# Fitting a minibinder to an archaeal exosome subunit

The surface that the binder covers on this exosome subunit from Euryarchaeota is made of two loops and the helical segments beside them. One loop presents histidine, threonine and acidic side chains, and the other presents a phenylalanine among polar neighbours and glycines.

Target sequence: MFHWLEVRAFCHATEDEEKVVAAMRTVLPEGEIRREKLGGHFGNPIVSLVARTERAADIRAVWCRLAQALGRDEILRGVAARLDEDAVFHMRLDKQRAFGGELTPAAEGDVIDVRAKVAAYPKKPEVVGRVFREFVEAL

Starting minibinder, 87 residues: GLKEELDFLYFLHNSAKNQSLGKPEGLLKALKNFLEEVGRKEGIKELKKLVKKIRKKKEEEAFEEIEEFIEKLIEKVEKEIEEEEKQ

Folding the sequences together gives this model.
């Protein structure tokens, strides 16, 4: 159903990396997190953190948690706008609430960015959208 | 420039206001790095006074004091931008 799923967040110089990782673990509890130090602003670096899985069981568990927390209707709201031309679905979650164990939608800003590559053939928007919708409805 | 300084100060203000995923010490360090990078020597002196003032305060009170400090910096930078725009 999916080729991969990624959970992404920035850790700002004002933040504890352990807490940002904990927030990411609310979404994807296990696996390595890749770390890249970026330039930042005014002597304050930003760290990019990426958790990735290609394991179908892990990806399904993420979607089950999101469906339980948000509801299927929330996940499916605006699917066409959240699927890009590469069949990657994008969803943003409140980073601070995730640290507290709560999965909540966020529009923009300092978020946890969930990305999932939909496995669909042919790779057309209507096919990708249908594959994704059928998956979410069956959770 | 001054607009970039202002944008960063709004970011720090939001960090102090929203009980970020951090500690007061991290925010104070970020302020110190900022003030040193932009060369604001009077700001550094004021920051040192702030550090002494909040040393024994509860975390939430410390964040409130830092928030107020950032607000004063924002006002100063906004005034400087206004003065440049009069030129």
């Amino acid at each position: 159903m999916f080729h991969w799923l990624e959970v992404r967040a920035f850790c700002h110089a004002t933040e504890d990396e352990e807490k940002v990782v904990a927030a990411m673990r609310t979404v994807l509890p296990e696996g390595e997190i890749r770390r890249e130090k970026l330039g930042g602003h005014f002597g304050n670096p930003i760290v990019s953190l990426v958790a990735r899985t290609e394991r179908a069981a892990d990806i399904r568990a993420v979607w089950c948690r999101l469906a339980q927390a948000l509801g299927r209707d929330e996940i499916l709201r605006g699917v066409a706008a959240r699927l890009d031309e590469d069949a990657v679905f994008h969803m943003r979650l409140d980073k601070q609430r995730a640290f507290g164990g709560e999965l909540t939608p966020a529009a923009e800003g300092d978020v946890i960015d969930v990305r999932a590559k939909v496995a669909a053939y042919p790779k057309k928007p209507e096919v990708v959208g249908r594959v994704f919708r059928e998956f979410v409805e069956a959770l | 420039g001054l607009k970039e300084e202002l944008d960063f100060l709004y970011f720090l203000h939001n960090s102090a206001k929203n009980q970020s995923l951090g500690k007061p010490e991290g925010l104070l360090k970020a302020l110190k790095n900022f003030l040193e990078e932009v060369g604001r020597k009077e700001g550094i002196k004021e920051l040192k006074k702030l550090v002494k003032k909040i040393r024994k305060k509860k975390e939430e009170e410390a964040f409130e004091e830092i928030e107020e400090f950032i607000e004063k910096l924002i006002e100063k930078v906004e005034k400087e931008i206004e003065e440049e725009e009069k030129q």

The binder meets this surface with two helices and their connecting loop. The helices surround target F42 and N44 and extend to target H12 and T14, while the loop reaches toward target K19, Q96 and F99.

All structures and outcomes here come from computation rather than measurement. Each step makes one or two replacements in the incumbent, the best design so far, and is judged against it.

## Around target H12 and the neighbouring surfaces

Step 1 makes F11R in helix 1, where the binder's phenylalanine rests against target H12. With this replacement, binding would probably be compromised, so F11 stays. The arginine only grazes H12, which suggests that a flexible, charged chain is a poor substitute for a flat ring against the histidine.

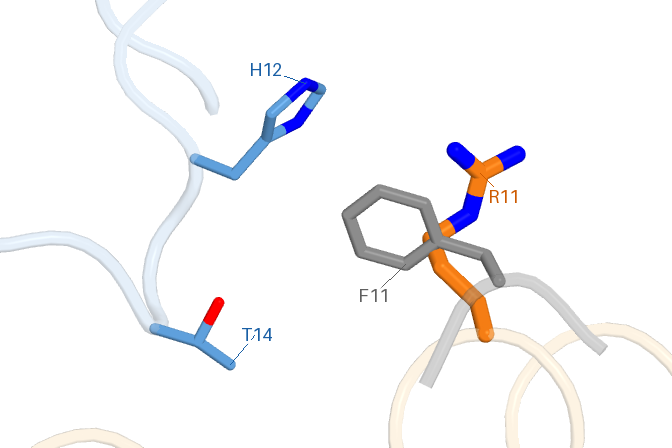
F11R beside target H12 and T14, with the old side chain in gray, the new one in orange and target residues in blue. Dashes in these pictures mark polar contacts in a single prediction; the discussion ignores those that don't recur across predictions.

Step 2 makes L21F in the binder's loop. The leucine sits in a pocket formed by target E15, K19, V20, K95, Q96 and F99, and its backbone hydrogen-bonds to that of target D16. L21F is expected to weaken binding and is set aside. The phenylalanine keeps these contacts and also reaches target A23, so lost contacts cannot explain the result. The larger ring may simply fit less comfortably.

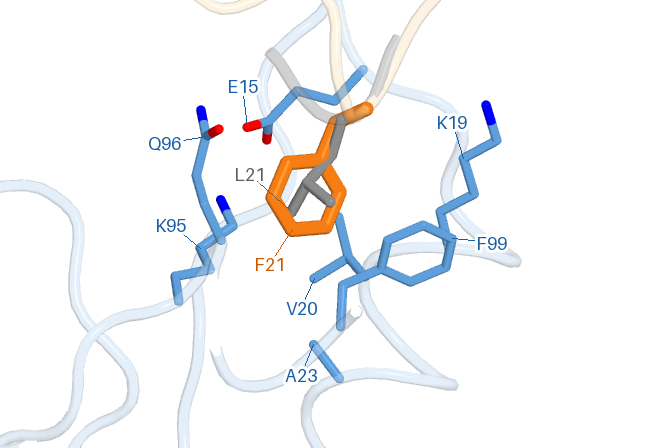
L21F among target E15, K19, V20, A23, K95, Q96 and F99.

For step 3, consider L12Y with N33L. Binder L12 brushes target T14, while binder N33 hydrogen-bonds to target N44 and the backbone of G43. Relative to the incumbent, predicted affinity is greatly lowered, and neither replacement is kept. The tyrosine lies against T14 and hydrogen-bonds to N44, and the backbone of binder N18 gains a bond to target Q96. However, L33 merely presses on N44, and binder F8 loses its contact there. Losing the asparagine's hydrogen bonds is a plausible cause, as is added bulk at position 12.

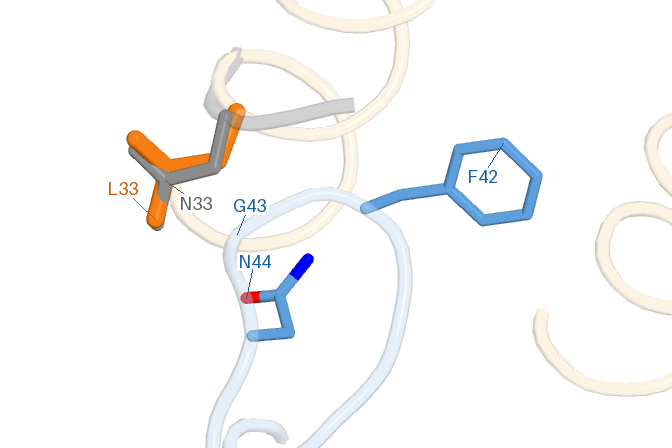
N33L beside target F42, G43 and N44.

Step 4 pairs F11M with G22A, replacing the ring on target H12 and a loop glycine that skims target T14, E15, D16 and K19. The pair is predicted to be detrimental to binding and is dropped. The methionine finds no stable contact and the alanine remains marginal, although binder K23 gains a backbone hydrogen bond with T14. Loss of the H12 contact would fit step 1, but G22A may share the cost.

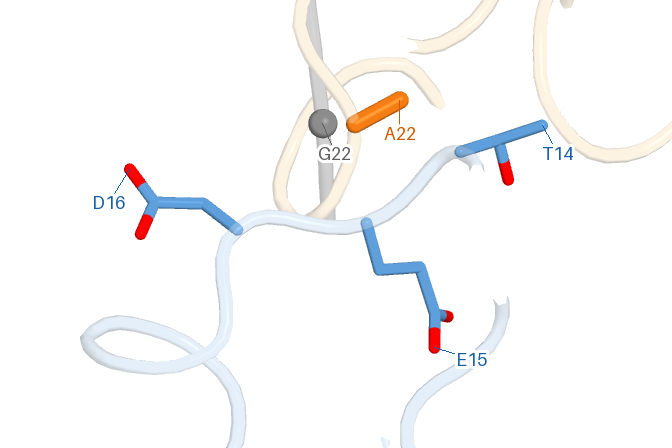
G22A near target T14, E15 and D16.

Step 5 combines F11W with A30Y. Binder F11 lies on target H12, and A30 in helix 2 hydrogen-bonds through its backbone to target N44. Binding would probably be severely compromised, and the incumbent stands. The variant cannot be placed reliably on the target, leaving no contacts to interpret. A backbone this close to N44 may leave too little room for tyrosine, though the pair does not isolate that effect.

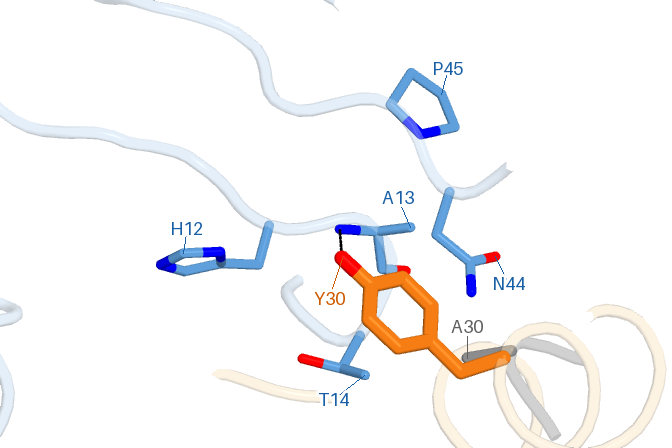
A30Y with target H12, A13, T14, N44 and P45.

Step 6 makes E4G and F11L in helix 1, where E4 grazes target F42 and F11 covers target H12. Together they are expected to weaken binding, and both are discarded. Position 4 stays peripheral, while the leucine makes no lasting contact. Hydrophobicity alone therefore seems insufficient at position 11, although glycine could also loosen the helix.

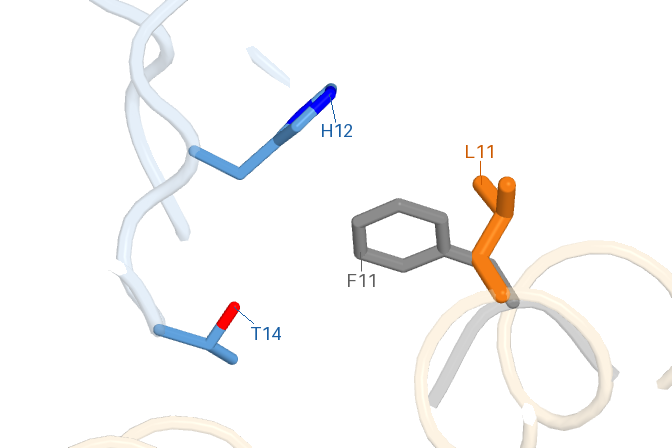
F11L beside target H12 and T14.

For step 7, consider E4R with V38E. Binder E4 is at the fringe of target F42, and V38 in helix 2 sits against it. Predicted affinity is neither clearly raised nor lowered, so the incumbent remains. Both new side chains lie against F42. This edge appears to tolerate charged residues, perhaps because their methylene groups can meet the ring while their tips stay in water.

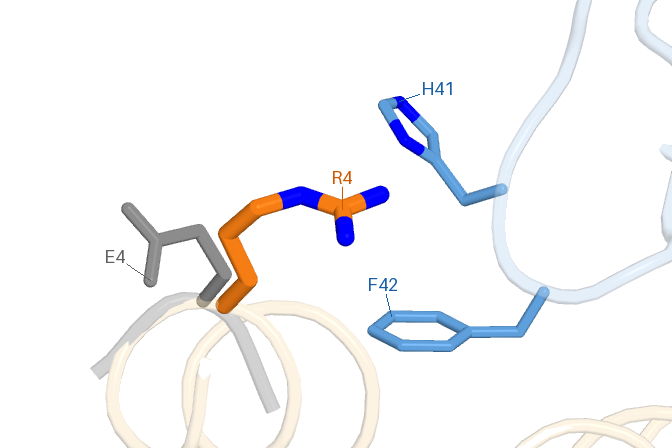
E4R beside target H41 and F42.

Step 8 makes F11S alone, exchanging the ring on target H12 for a small polar group. The replacement is predicted to be detrimental to binding, and F11 is retained. The serine has no consistent partner on the target, probably because it is too short to span the gap to H12.

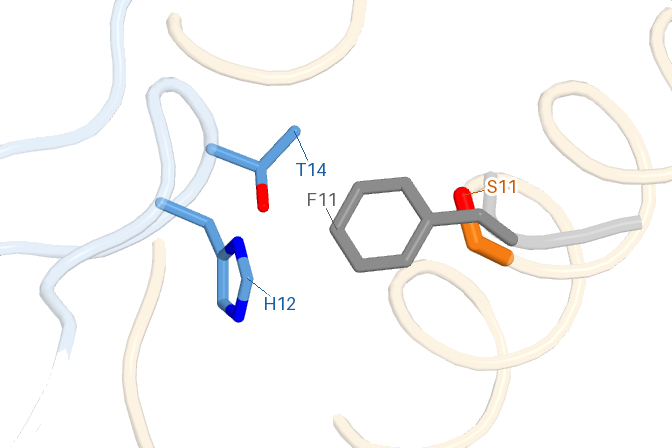
F11S beside target H12 and T14.

Step 9 joins F11W, at the contact with target H12, to S20M, at a loop serine that lightly touches target Q96. Binding would probably be compromised, and the pair is set aside. Yet the tryptophan covers target H12 and T14, while the methionine meets target Q96 and F99 and bonds through its backbone to K19. These added contacts do not explain the outcome, and neither replacement can be blamed alone.

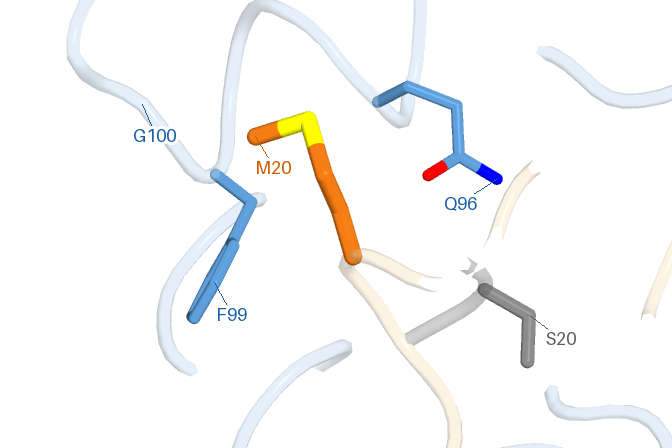
S20M near target Q96, F99 and G100, with the old binder laid onto the new pose.

## Helix 2 and the loop, from target N44 to K19

Step 10 makes A30Q, at the binder alanine whose backbone bonds to target N44. It is expected to weaken binding greatly, so A30 stays. As in step 5, no dependable arrangement of the complex emerges. Here position 30 is the only change, which supports the inference that helix 2 approaches the target too closely to carry a large side chain there.

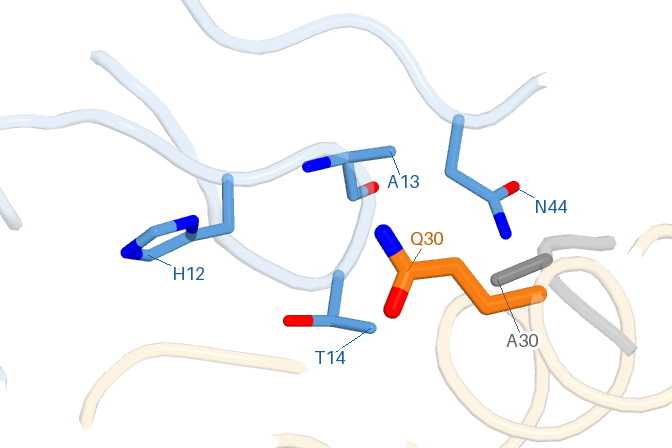
A30Q with target H12, A13, T14 and N44.

For step 11, consider S15A with G26N. Binder S15 in helix 1 grazes target T14, and G26 in helix 2 grazes target A13 and T14. Predicted affinity is raised, and this variant becomes the incumbent. Both new residues sit against T14, and N26 also hydrogen-bonds to the backbone of target E15. Alanine plausibly suits the threonine's methyl group, while the asparagine amide gives the target backbone a polar partner. This step alone cannot divide the credit.

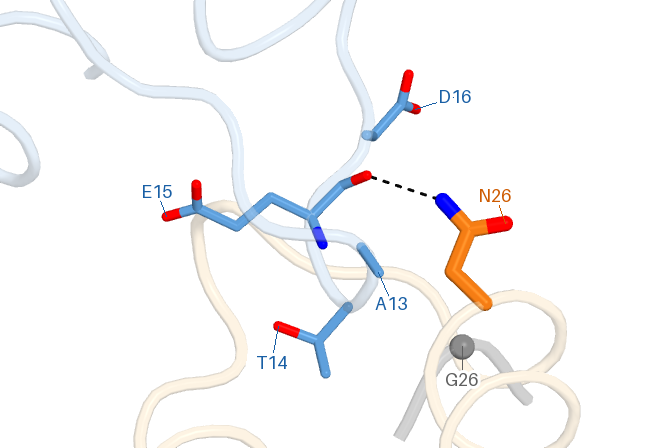
G26N beside target A13, T14, E15 and D16.

Step 12 makes Q19P in the binder's loop, where the glutamine only brushes target K19. The replacement is predicted to be beneficial for binding and is carried forward with S15A and G26N. The proline has no persistent contact with the target, so direct packing does not account for the gain. Its ring restricts the backbone and may hold the loop in a shape suited to binding.

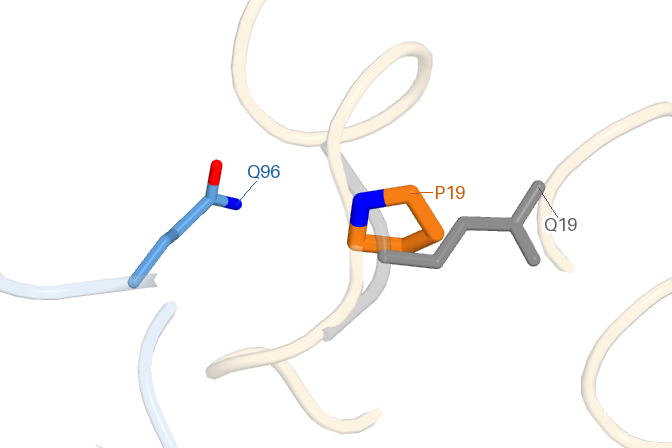
Q19P with target Q96.

## Helix 1 and the contacts along target T14 to D16

Step 13 makes F8W and L12P in helix 1. Binder F8 lies against target H41, F42 and N44, and L12 skims target T14. Binding would probably be severely compromised, and neither is kept. The tryptophan retains F42 and N44 but loses H41, the proline stays marginal, and binder A15 loses its packing on T14. Proline lacks the amide hydrogen that a helix needs and may distort this one, though the larger ring could also contribute.

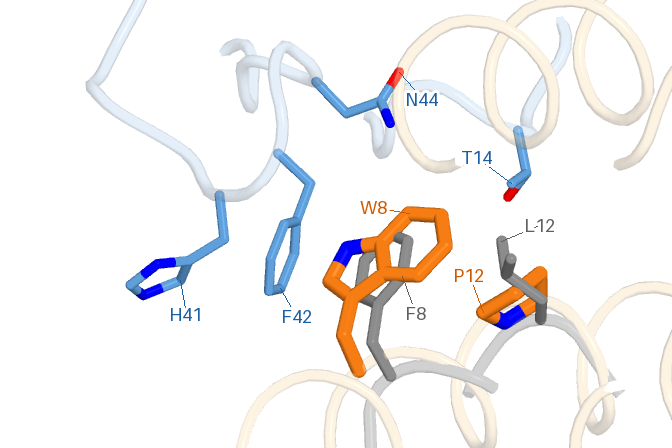
F8W and L12P with target T14, H41, F42 and N44.

Step 14 makes N26G, removing the side chain that rests on target T14 and bonds to the backbone of target E15. This reversion is expected to weaken binding, so N26 stays. The glycine only grazes target A13 and T14, and binder K23 trades packing on target D16 for a salt bridge that apparently does not compensate. The comparison isolates a contribution from N26, most likely through its packing and hydrogen bond.

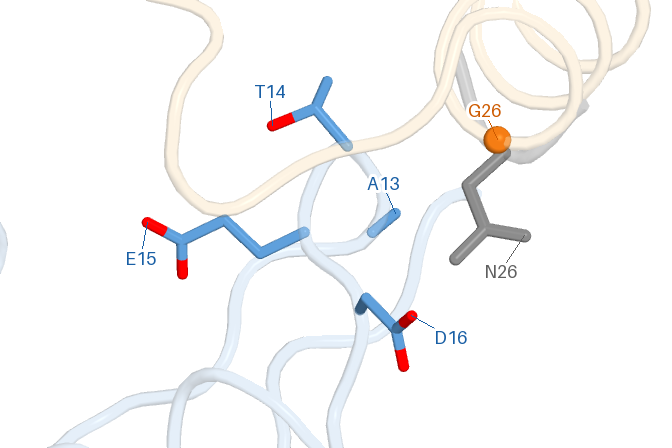
N26G beside target A13, T14, E15 and D16.

For step 15, consider E4D with L21S. Binder E4 brushes target F42, while L21 in the incumbent nestles among target E15, K19, K95, Q96 and F99. Predicted affinity is lowered, and the pair is dropped. The aspartate remains peripheral. The serine keeps the backbone bond to target D16, touches E15 and F99 and hydrogen-bonds to E15, but loses K19, K95 and Q96. Binder N33 also gains contact with target G43. An underfilled pocket is the likelier cause, although L21S is not tested alone.

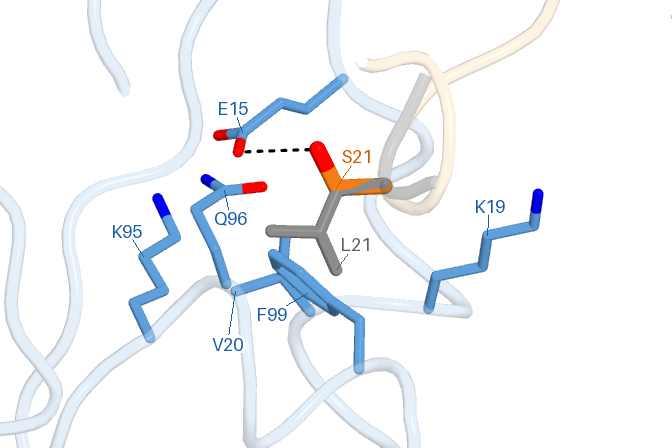
L21S among target E15, K19, V20, K95, Q96 and F99.

Step 16 makes Y10L at a helix 1 position with no stable target contact. The replacement is predicted to be neutral for binding, and the incumbent keeps Y10. The leucine does not engage the target either, which probably explains why this position is more tolerant than its neighbour F11.

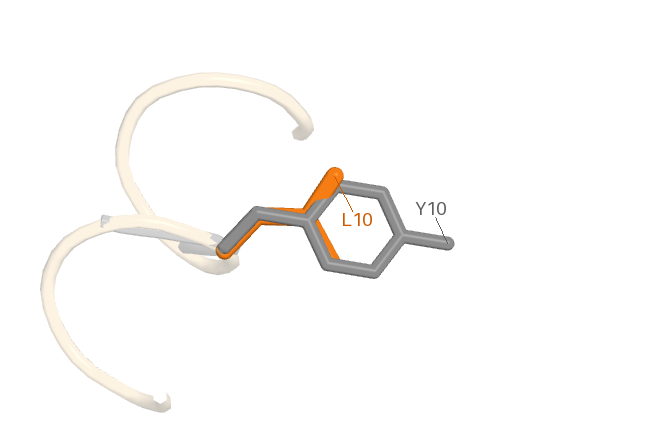
Y10L, with no target residue close enough to be drawn.

Step 17 combines the reversions P19Q and N26G. Binder P19 has no regular target partner, whereas N26 engages target T14 and the E15 backbone. Binding would probably be compromised, so P19 and N26 remain. The glutamine makes no lasting contact, and the glycine only skims target A13 and T14. The result agrees with steps 12 and 14, and may reflect both a looser loop and the loss of the asparagine's contacts.

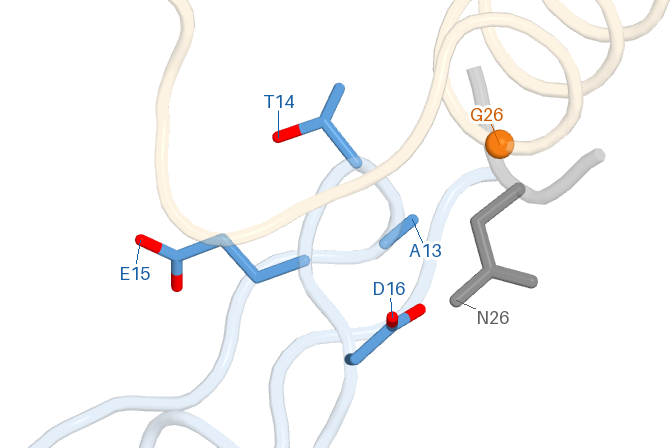
N26G with target A13, T14, E15 and D16.

Step 18 makes L12E, at the binder leucine that lightly touches target T14. It is expected to weaken binding and is not kept. The glutamate touches T14 just as lightly, but binder F8, one helical turn away, loses its packing on target H41 and N44. The leucine may therefore act indirectly, by helping to position F8.

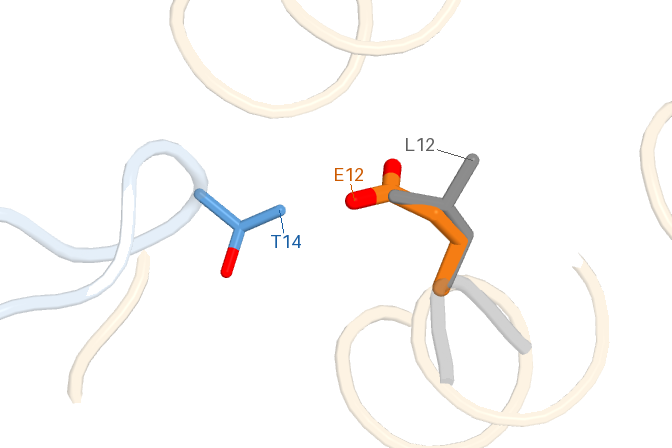
L12E beside target T14.

For step 19, consider Y10L with S20A. Binder Y10 has no stable target contact, and S20 hydrogen-bonds through its backbone to target K19. Predicted affinity is essentially unchanged, and the incumbent stands. The leucine stays clear of the target and the alanine preserves the bond, as is reasonable for an interaction that does not use the serine hydroxyl.

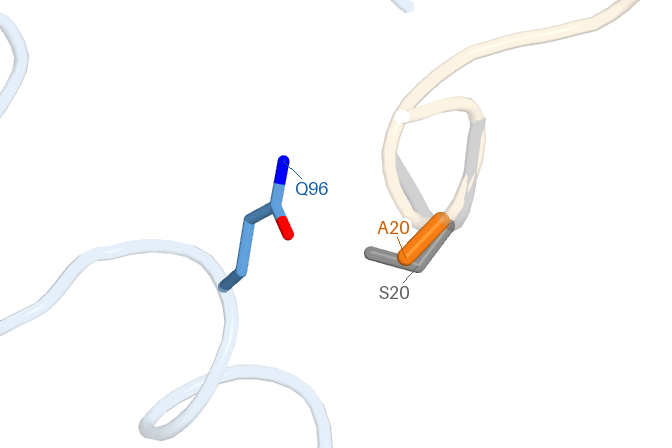
S20A near target Q96.

## The interface as a whole

The best design overall carries S15A, Q19P and G26N. It is predicted to bind far better than the starting design, and its interface is modelled with confidence.

Final sequence: GLKEELDFLYFLHNAAKNPSLGKPENLLKALKNFLEEVGRKEGIKELKKLVKKIRKKKEEEAFEEIEEFIEKLIEKVEKEIEEEEKQ

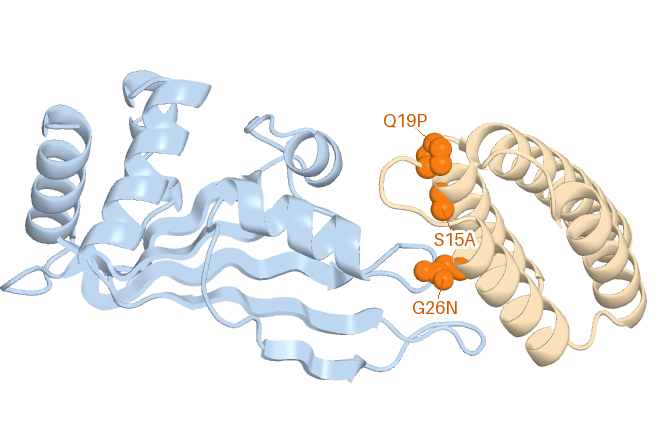
The final complex, with the target in pale blue, the binder in pale orange and the side chains that differ from the start as orange spheres.

Around target F42, the predictions favor a cradle formed by binder E5, F8, F34, E37 and V38, with some tolerance for charge at positions 4 and 38. Beside it, they favor a small alanine at binder position 30, whose backbone bonds to target N44, and retaining N33, which bonds to target G43 and N44.

Along the other target loop, they favor phenylalanine at binder position 11 against H12. Binder A15, N26 and L27 enclose target T14, with the N26 amide reaching the target's E15 backbone. In the binder's own loop, they favor leucine at position 21 to fill the pocket beside target F99, and proline at position 19, probably to shape a segment whose backbone bonds to target D16, K19 and Q96.

The largest predicted losses come with bulky residues at binder position 30 and with the pairs L12Y/N33L and F8W/L12P. The predictions also argue against replacing F11, placing glutamate at position 12, returning position 26 to glycine, or making position 21 aromatic or small and polar. On this surface they favor side chains that fit the available space, and extra contacts from larger residues are no assurance of a gain.